Editing an antibody Fv against a bacterial translation initiation inhibitor

Target, a bacterial translation initiation inhibitor: MKRINSAPGTIGPVGPYSQAVISGNLVFTAGQIPAFDGLDSQPETFEEQVRQTLRNLEAILIEAGSDFDHVIKVNSYLTDPAQLEPFNRVYSEVLGHAPPARTTVCVSLWGVSLEIDCIAQLKEA

Starting heavy and light chains, each numbered sequentially: VH: EVQLQQSGVELVRAGSSVKMSCKASGYTFTKGYMNWVKQRPGQGLEWIGYNFFHDGSAAYNEKFKGKTTLTVDKSSSTAYMQLRSLTSEDSAVYFCARRGLDLFILGWVYWGQGTTLTVSS VL: DIQMTQIPSSLSASLGDRVSISCRASQDIYKNLNWYQQKPDGTIKLLIYFASKLASGVPSRFSGSGSGTDYSLTISNLEQEDIATYFCQQKYTDTTTFGGGTKLEIK

Structure prediction before any mutation:
Amino acid sequence: MKRINSAPGTIGPVGPYSQAVISGNLVFTAGQIPAFDGLDSQPETFEEQVRQTLRNLEAILIEAGSDFDHVIKVNSYLTDPAQLEPFNRVYSEVLGHAPPARTTVCVSLWGVSLEIDCIAQLKEA
Amino acid sequence: EVQLQQSGVELVRAGSSVKMSCKASGYTFTKGYMNWVKQRPGQGLEWIGYNFFHDGSAAYNEKFKGKTTLTVDKSSSTAYMQLRSLTSEDSAVYFCARRGLDLFILGWVYWGQGTTLTVSS
Amino acid sequence: DIQMTQIPSSLSASLGDRVSISCRASQDIYKNLNWYQQKPDGTIKLLIYFASKLASGVPSRFSGSGSGTDYSLTISNLEQEDIATYFCQQKYTDTTTFGGGTKLEIK
Repeated sequence: MKRINSAPGTIGPVGPYSQAVISGNLVFTAGQIPAFDGLDSQPETFEEQVRQTLRNLEAILIEAGSDFDHVIKVNSYLTDPAQLEPFNRVYSEVLGHAPPARTTVCVSLWGVSLEIDCIAQLKEA
Repeated sequence: EVQLQQSGVELVRAGSSVKMSCKASGYTFTKGYMNWVKQRPGQGLEWIGYNFFHDGSAAYNEKFKGKTTLTVDKSSSTAYMQLRSLTSEDSAVYFCARRGLDLFILGWVYWGQGTTLTVSS
Repeated sequence: DIQMTQIPSSLSASLGDRVSISCRASQDIYKNLNWYQQKPDGTIKLLIYFASKLASGVPSRFSGSGSGTDYSLTISNLEQEDIATYFCQQKYTDTTTFGGGTKLEIK
């Protein structure tokens, strides 16, 4: 079992967790948020926050030896139902080609508008 | 206590340039966004652009490209706005503004007191 | 750019009244709408963000509502300190835009 603590271009964990854990051929990522260099780096608009969150997720996957083509499940956490359409717009640009299974819920979050985690497979050697 | 302190009143001639400042105190703002807003009487508020403190980059409202240059000095937590080729239409109050430290709040919690610019012909 | 149409441009009301200010966006902004108060001395503060969420320290007599293109700010039980100009702001697109403002006076 291997633990990923950080990836280039992302903040490290902001609490007591690993950014990803690899077990067998599966990668389990922590929830990614819109920040990339300290918590006050979040973009000014919601759609840009979605893009930044997906960039952070991609960076973690690449560091773990995976990529967006090997994602099998996405969990999305929004803070209001009005965010769903803008979220889907950006999400489709990034993951719409070969979409993984997805769960989306609206919840309270700590200082962010959204969070995304995923489960992926390692790339074949 | 976090405060944004703007530079004082400016009275300048048409055709010249002016550079005004917005200094943060009570917290060191080496990161995040600083926005600038123009207010003419009867025209409400117009967004001019922002600087991103992390890398000093700027984004501009297309209406103000060529008119303005936005810069930051991270070491002093100060943002600057330069307006060039001044005309009477540039006479306004100019505000700096930014988000607070609670990152969930996307509205602008901190506002400077405004800098009044008067352009004389 | 998204145009923000704010109605009325001015409003006169009595202490204790309930008033509403309307803000309409030229397209859906998915609740990315803020309200600001500008006091007569020129100072500006955030009242409401994300259409309906109350900023810290703002009295509960202020409330926001709306979705899609139509939004409103409601002030119940008007007080003397509420004399101000109120502005809505959309922060959905990269070029953020403001409504024209509503000047509130107490008669």

All structures and binding effects here are computed, not measured.

1. Q: Does heavy L106→P make the modelled association less stable? A: Yes, it becomes less stable. Neither residue holds a lasting target contact at this CDR-H3 position, so contacts do not explain the loss. The starting sequence remains the working design.

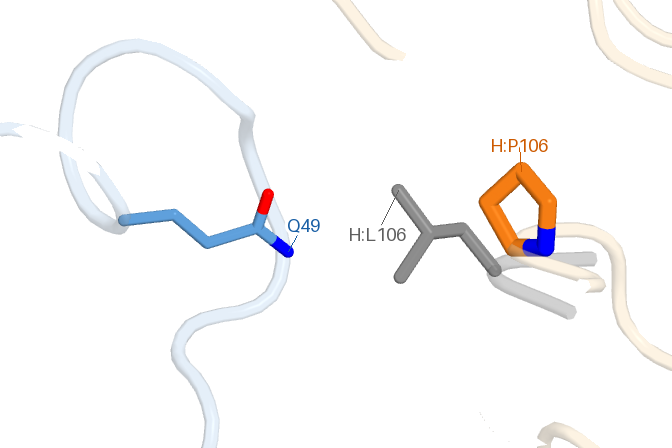
Heavy L106→P with target Q49, showing the old side chain in gray, the new in orange and the target in blue. In every panel, a dashed line is a polar contact in that particular model; the text counts only contacts that most of the models share.

2. Q: Is light F50→K an upgrade? A: No, it is predicted to be a large downgrade. In CDR-L2, F50 rests against target D80. Lysine might seem a natural partner for that acid, but the variant cannot be placed reliably on the target. Packing may matter more here than added charge, and F50 stays.

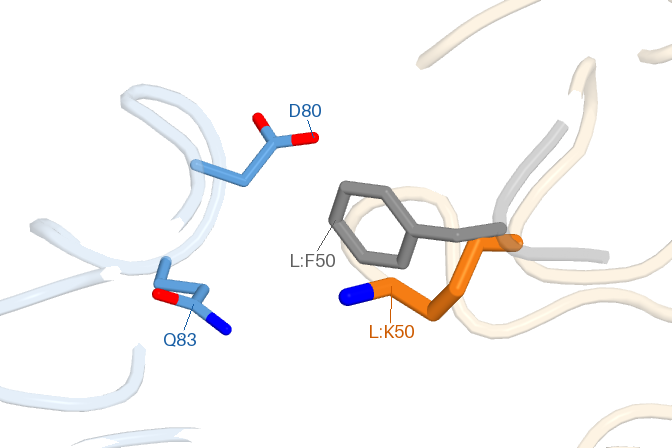
Light F50→K with target D80 and Q83.

3. Q: Does light Y30→I damage binding? A: It does; predicted binding suffers badly. This CDR-L1 tyrosine lies against target E85 and P86 and hydrogen-bonds to target E85 and R89. Isoleucine yields no trustworthy binding geometry, perhaps because a branched side chain cannot cover this helix as a flat ring does. Y30 stays.

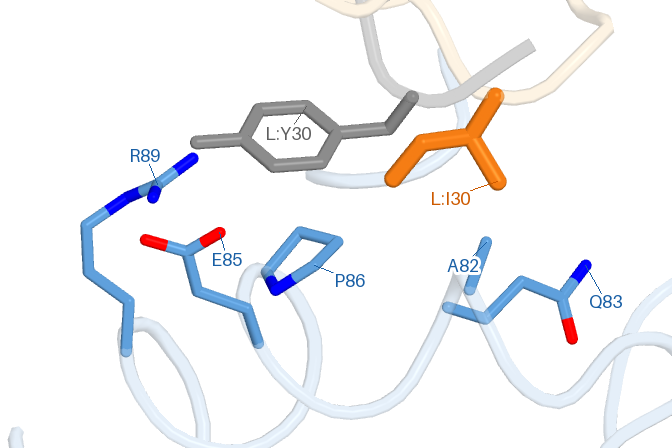
Light Y30→I with target E85, P86 and R89.

4. Q: Which binds more tightly in the model, the heavy Y33→T variant or the working design? A: The working design, by far. In CDR-H1, Y33 covers target P43 and E44. Threonine is probably too short to do so, although the variant's placement is too uncertain to tell. The edit is dropped.

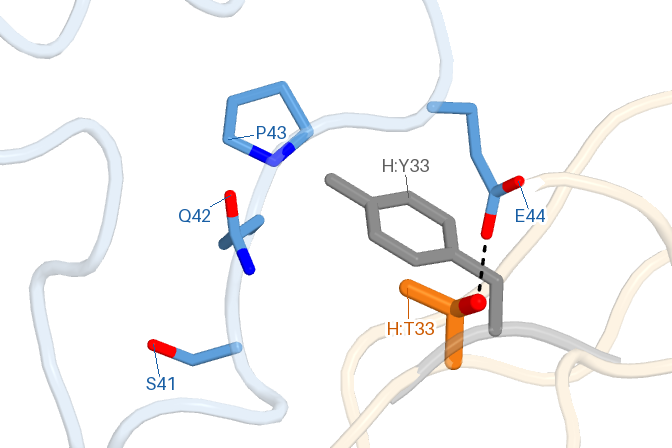
Heavy Y33→T with target S41, Q42, P43 and E44.

5. Q: Does heavy H54→R make the association less stable? A: Yes, computed stability falls. In CDR-H2, H54 touches target D37 and S41 and hydrogen-bonds to the D37 backbone. Arginine still touches D37 and forms a salt bridge with it, but gives up the backbone bond and S41. The charge pair apparently does not repay those losses, so H54 stays.

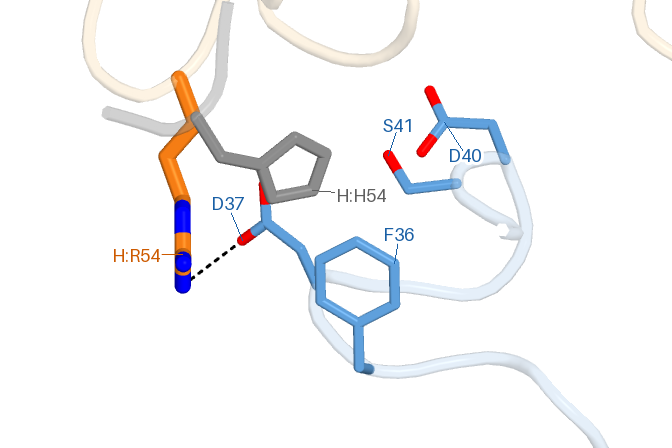
Heavy H54→R with target F36, D37, D40 and S41.

6. Q: Is heavy L106→G an upgrade? A: No, a predicted downgrade. Glycine, like leucine, makes no persistent target contact. Since both rigid proline and flexible glycine fare worse, the leucine side chain may help support CDR-H3. It is retained.

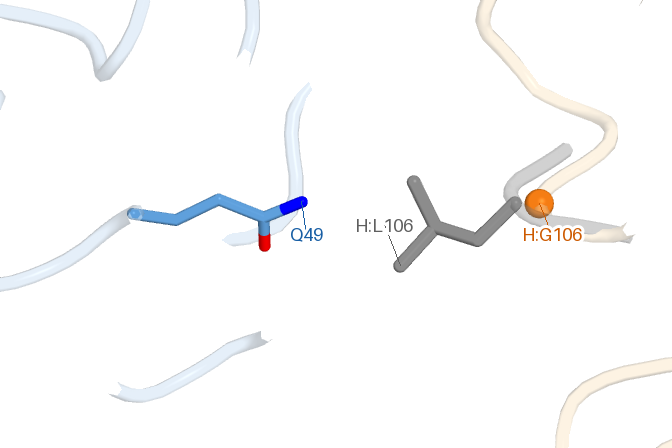
Heavy L106→G with target Q49.

7. Q: Does heavy H54→N + light Y30→L damage binding? A: It does; modelled binding suffers severely. The pair replaces both the histidine against target D37 and S41 and the tyrosine against target E85, P86 and R89. No dependable complex emerges, and the loss cannot be assigned to either edit alone. Both are dropped.

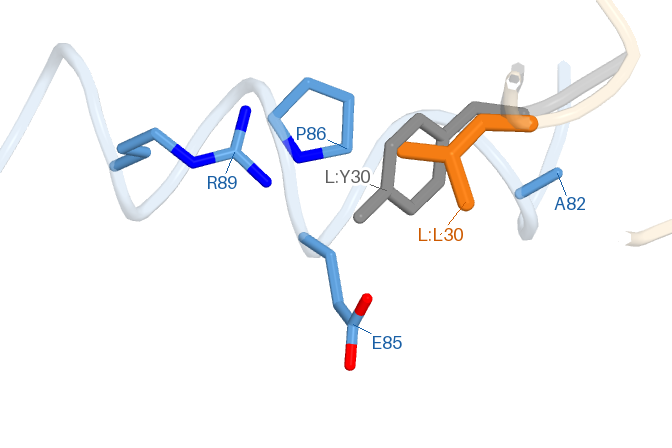
Light Y30→L with target A82, E85, P86 and R89.

8. Q: Which is predicted to bind more tightly, the heavy D102→P variant or the working design? A: The variant, which becomes the working design. Neither residue steadily touches the target, but contacts appear elsewhere: heavy H54 with target D40, heavy F104 with target V112, and heavy L106 with target T45. Proline may hold CDR-H3 in a useful shape, and shedding a negative charge may also suit this acidic site.

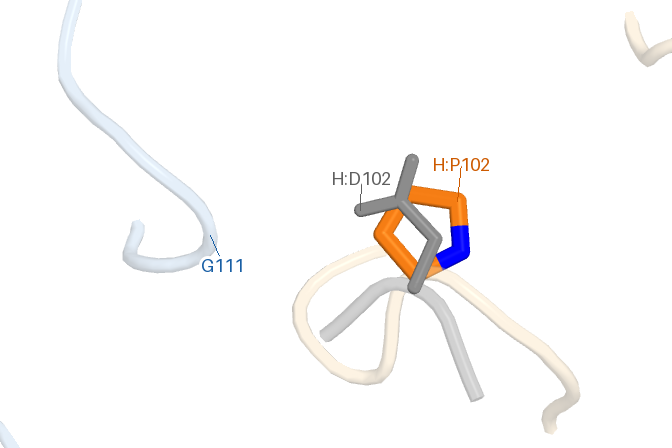
Heavy D102→P with target G111.

9. Q: Does light Y30→Q + light K31→G destabilize the association? A: Yes, it is predicted to be far less stable. Besides removing the ring against target E85 and P86, the pair removes a lysine that touches target A82 and forms a salt bridge with target D80. The variant's binding mode is unresolved, as is each edit's share of the loss. Neither is kept.

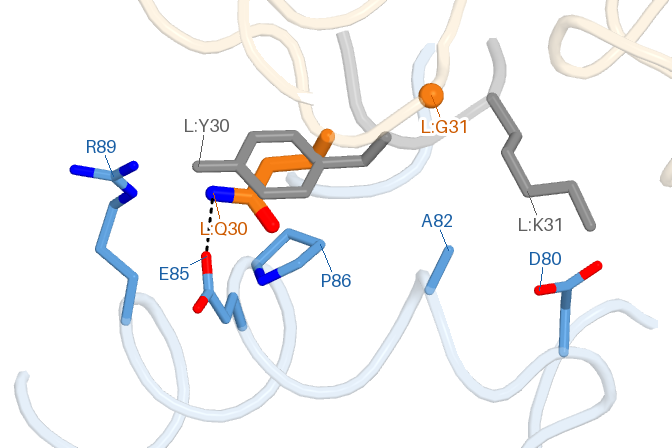
Light Y30→Q + light K31→G with target D80, A82, E85, P86 and R89.

10. Q: Is heavy L103→P an upgrade? A: Yes, a predicted upgrade, and it joins the working design. Leucine lies against target L39 and D40, whereas proline only grazes target G111. Heavy K31 gains contact with target D37. Heavy H54 trades target D40 and S41 for F36, and its bond to the D37 backbone for another hydrogen bond to that residue. This mixed exchange does not clearly explain the gain; consecutive prolines may stiffen CDR-H3 favorably.

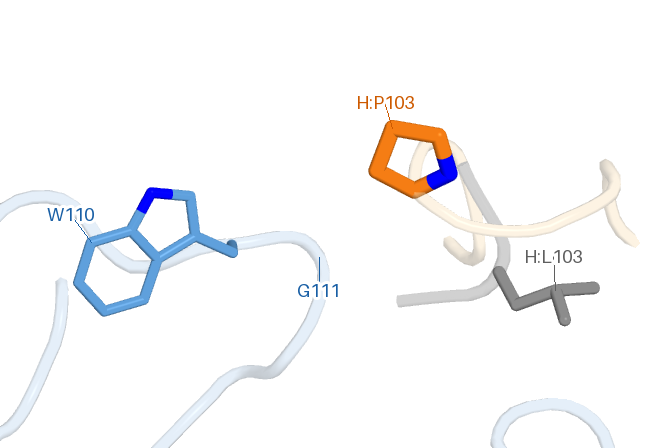
Heavy L103→P with target W110 and G111, the old binder overlaid on the new pose.

11. Q: Does heavy F104→N + heavy W108→Y damage binding? A: It doesn't; predicted binding improves, and both edits carry forward. Heavy F104 by now has no lasting contact, while asparagine sits against target G111 and V112. Either ring at heavy 108 merely brushes target E44. Heavy P102, P103 and L106 also gain contacts with target G111, Q42 and T45, respectively. CDR-H3 seems better seated, though neither edit can be credited alone.

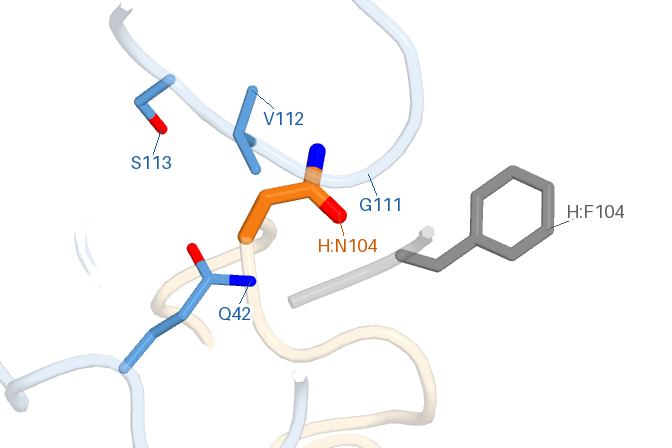
Heavy F104→N with target Q42, G111, V112 and S113, the old binder overlaid on the new pose.

12. Q: Which is expected to bind more tightly, the heavy R99→E + heavy N104→S variant or the working design? A: The working design, by a wide margin, so it stands. Heavy R99 forms a salt bridge with target E44 and hydrogen-bonds to the backbone of target Q42 and P43, while heavy N104 meets target G111 and V112. The variant has no reliable placement. Repulsion between the new glutamate and E44 is a plausible cause, but serine may contribute.

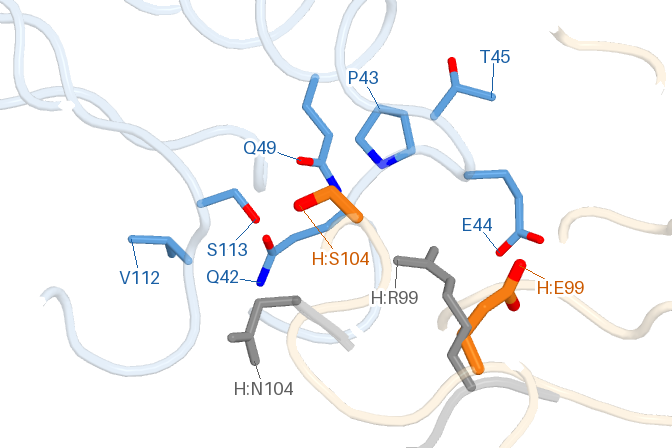
Heavy R99→E + heavy N104→S with target Q42, P43, E44 and V112, the variant overlaid on the earlier design's pose.

13. Q: Does heavy F52→M make the association less stable? A: No, computed stability is about the same. In CDR-H2, phenylalanine touches target F36 and S41, and methionine keeps only F36. Heavy Y27 gains a hydrogen bond to target D40 as heavy R98 loses its salt bridge there, and heavy Y33 reaches target Q42. Hydrophobic contact with F36 may be enough at this position. Without a gain, F52 stays.

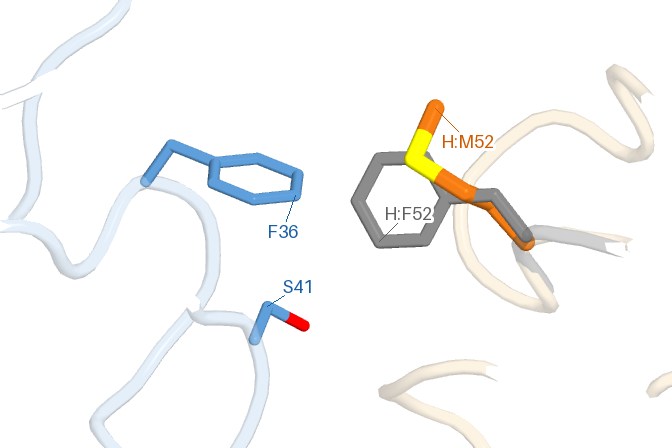
Heavy F52→M with target F36 and S41.

14. Q: Is light Y30→V + light F50→M an upgrade? A: No, the model gives a steep downgrade. Valine still touches target E85 and P86 but lacks tyrosine's hydrogen bonds. Methionine only skims target D80 and A82, where phenylalanine rested on D80. The D80 salt bridge passes from light K31 to light K53, and light Y92 loses its packing against target E47 and P86. Removing both rings may loosen the light chain's fit, though their effects are not separated. Neither edit is kept.

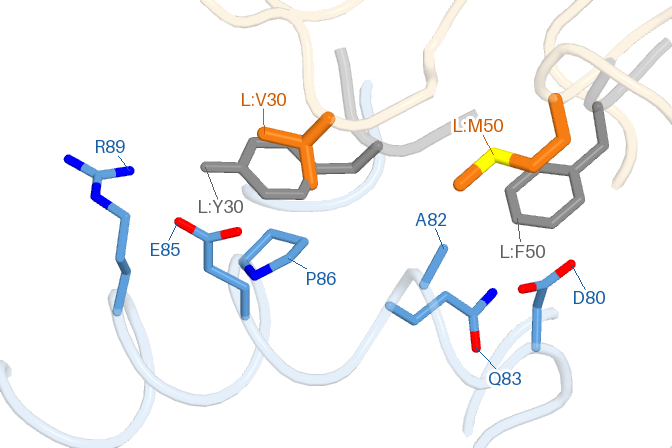
Light Y30→V + light F50→M with target D80, A82, E85, P86 and R89.

15. Q: Does heavy Y33→K damage binding? A: It does; predicted binding suffers. Lysine keeps contact with target E44 and hydrogen-bonds to the target Q42 backbone, but leaves target P43. Heavy N35 loses its hydrogen bond to E44, although heavy L106 and light K91 gain packing there. Together with the threonine result, this suggests that a broad ring suits the P43 surface. Y33 stays.

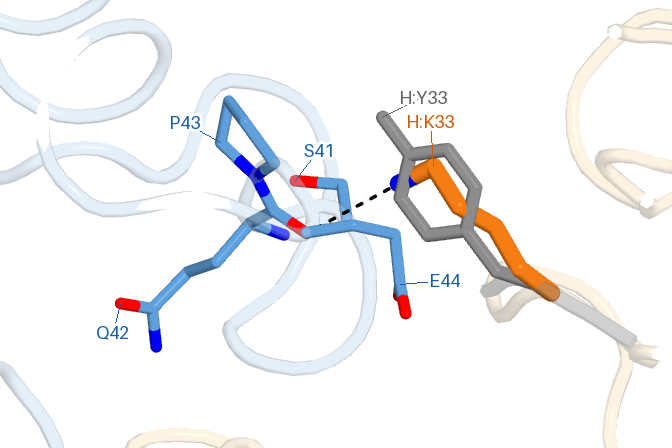
Heavy Y33→K with target S41, Q42, P43 and E44.

16. Q: Which binds more tightly in the model, the light Y30→H variant or the working design? A: Neither; they look equivalent. Histidine lies against target E85 and P86 without tyrosine's hydrogen bonds to target E85 and R89, and light D28 comes near the similarly charged E85. Since isoleucine does so much worse, a flat ring appears to matter more than those bonds. The working design keeps Y30.

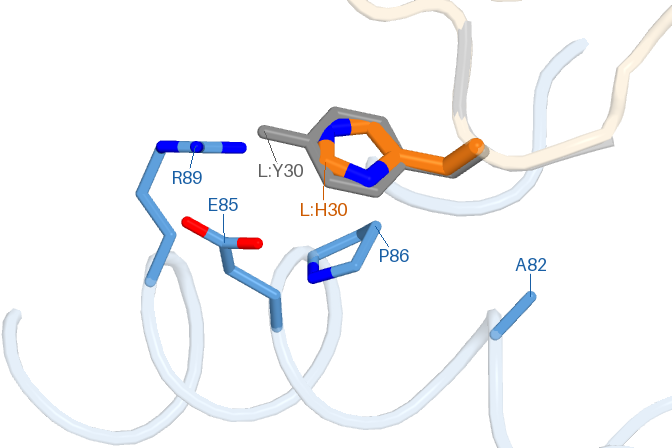
Light Y30→H with target A82, E85, P86 and R89.

The best design comes from step 11. It carries heavy D102→P + L103→P + F104→N + W108→Y and is predicted to bind far better than the start.

Final sequence: VH: EVQLQQSGVELVRAGSSVKMSCKASGYTFTKGYMNWVKQRPGQGLEWIGYNFFHDGSAAYNEKFKGKTTLTVDKSSSTAYMQLRSLTSEDSAVYFCARRGLPPNILGYVYWGQGTTLTVSS VL: DIQMTQIPSSLSASLGDRVSISCRASQDIYKNLNWYQQKPDGTIKLLIYFASKLASGVPSRFSGSGSGTDYSLTISNLEQEDIATYFCQQKYTDTTTFGGGTKLEIK

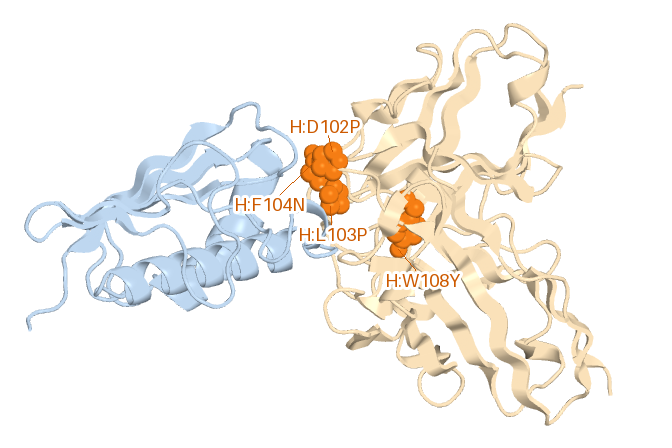
The whole final complex, with the target pale blue, the binder pale orange and side chains that differ from the start as orange spheres.

The predictions favor a binder that meets this acidic target with well-placed positive charges and flat rings. Heavy R99 and light K91 pair with target E44, which heavy N35 and Y50 also contact. Heavy K31, heavy R98 and light K31 pair with target D37, D40 and D80, respectively, though none of these pairings is tested alone.

Rings are favored at heavy 33 against target P43 and E44, at light 50 against target D80, and at light 30 against target E85 and P86, where tyrosine or histidine serves. Heavy 54 prefers histidine to arginine, while heavy 52 accepts phenylalanine or methionine. In CDR-H3, the source of every predicted gain, the model favors prolines at heavy 102 and 103, N104 together with Y108, and a retained L106.

The predictions argue against trading the contacting rings for lysine, arginine or small branched side chains, against proline or glycine at heavy 106, and probably against an acid at heavy 99.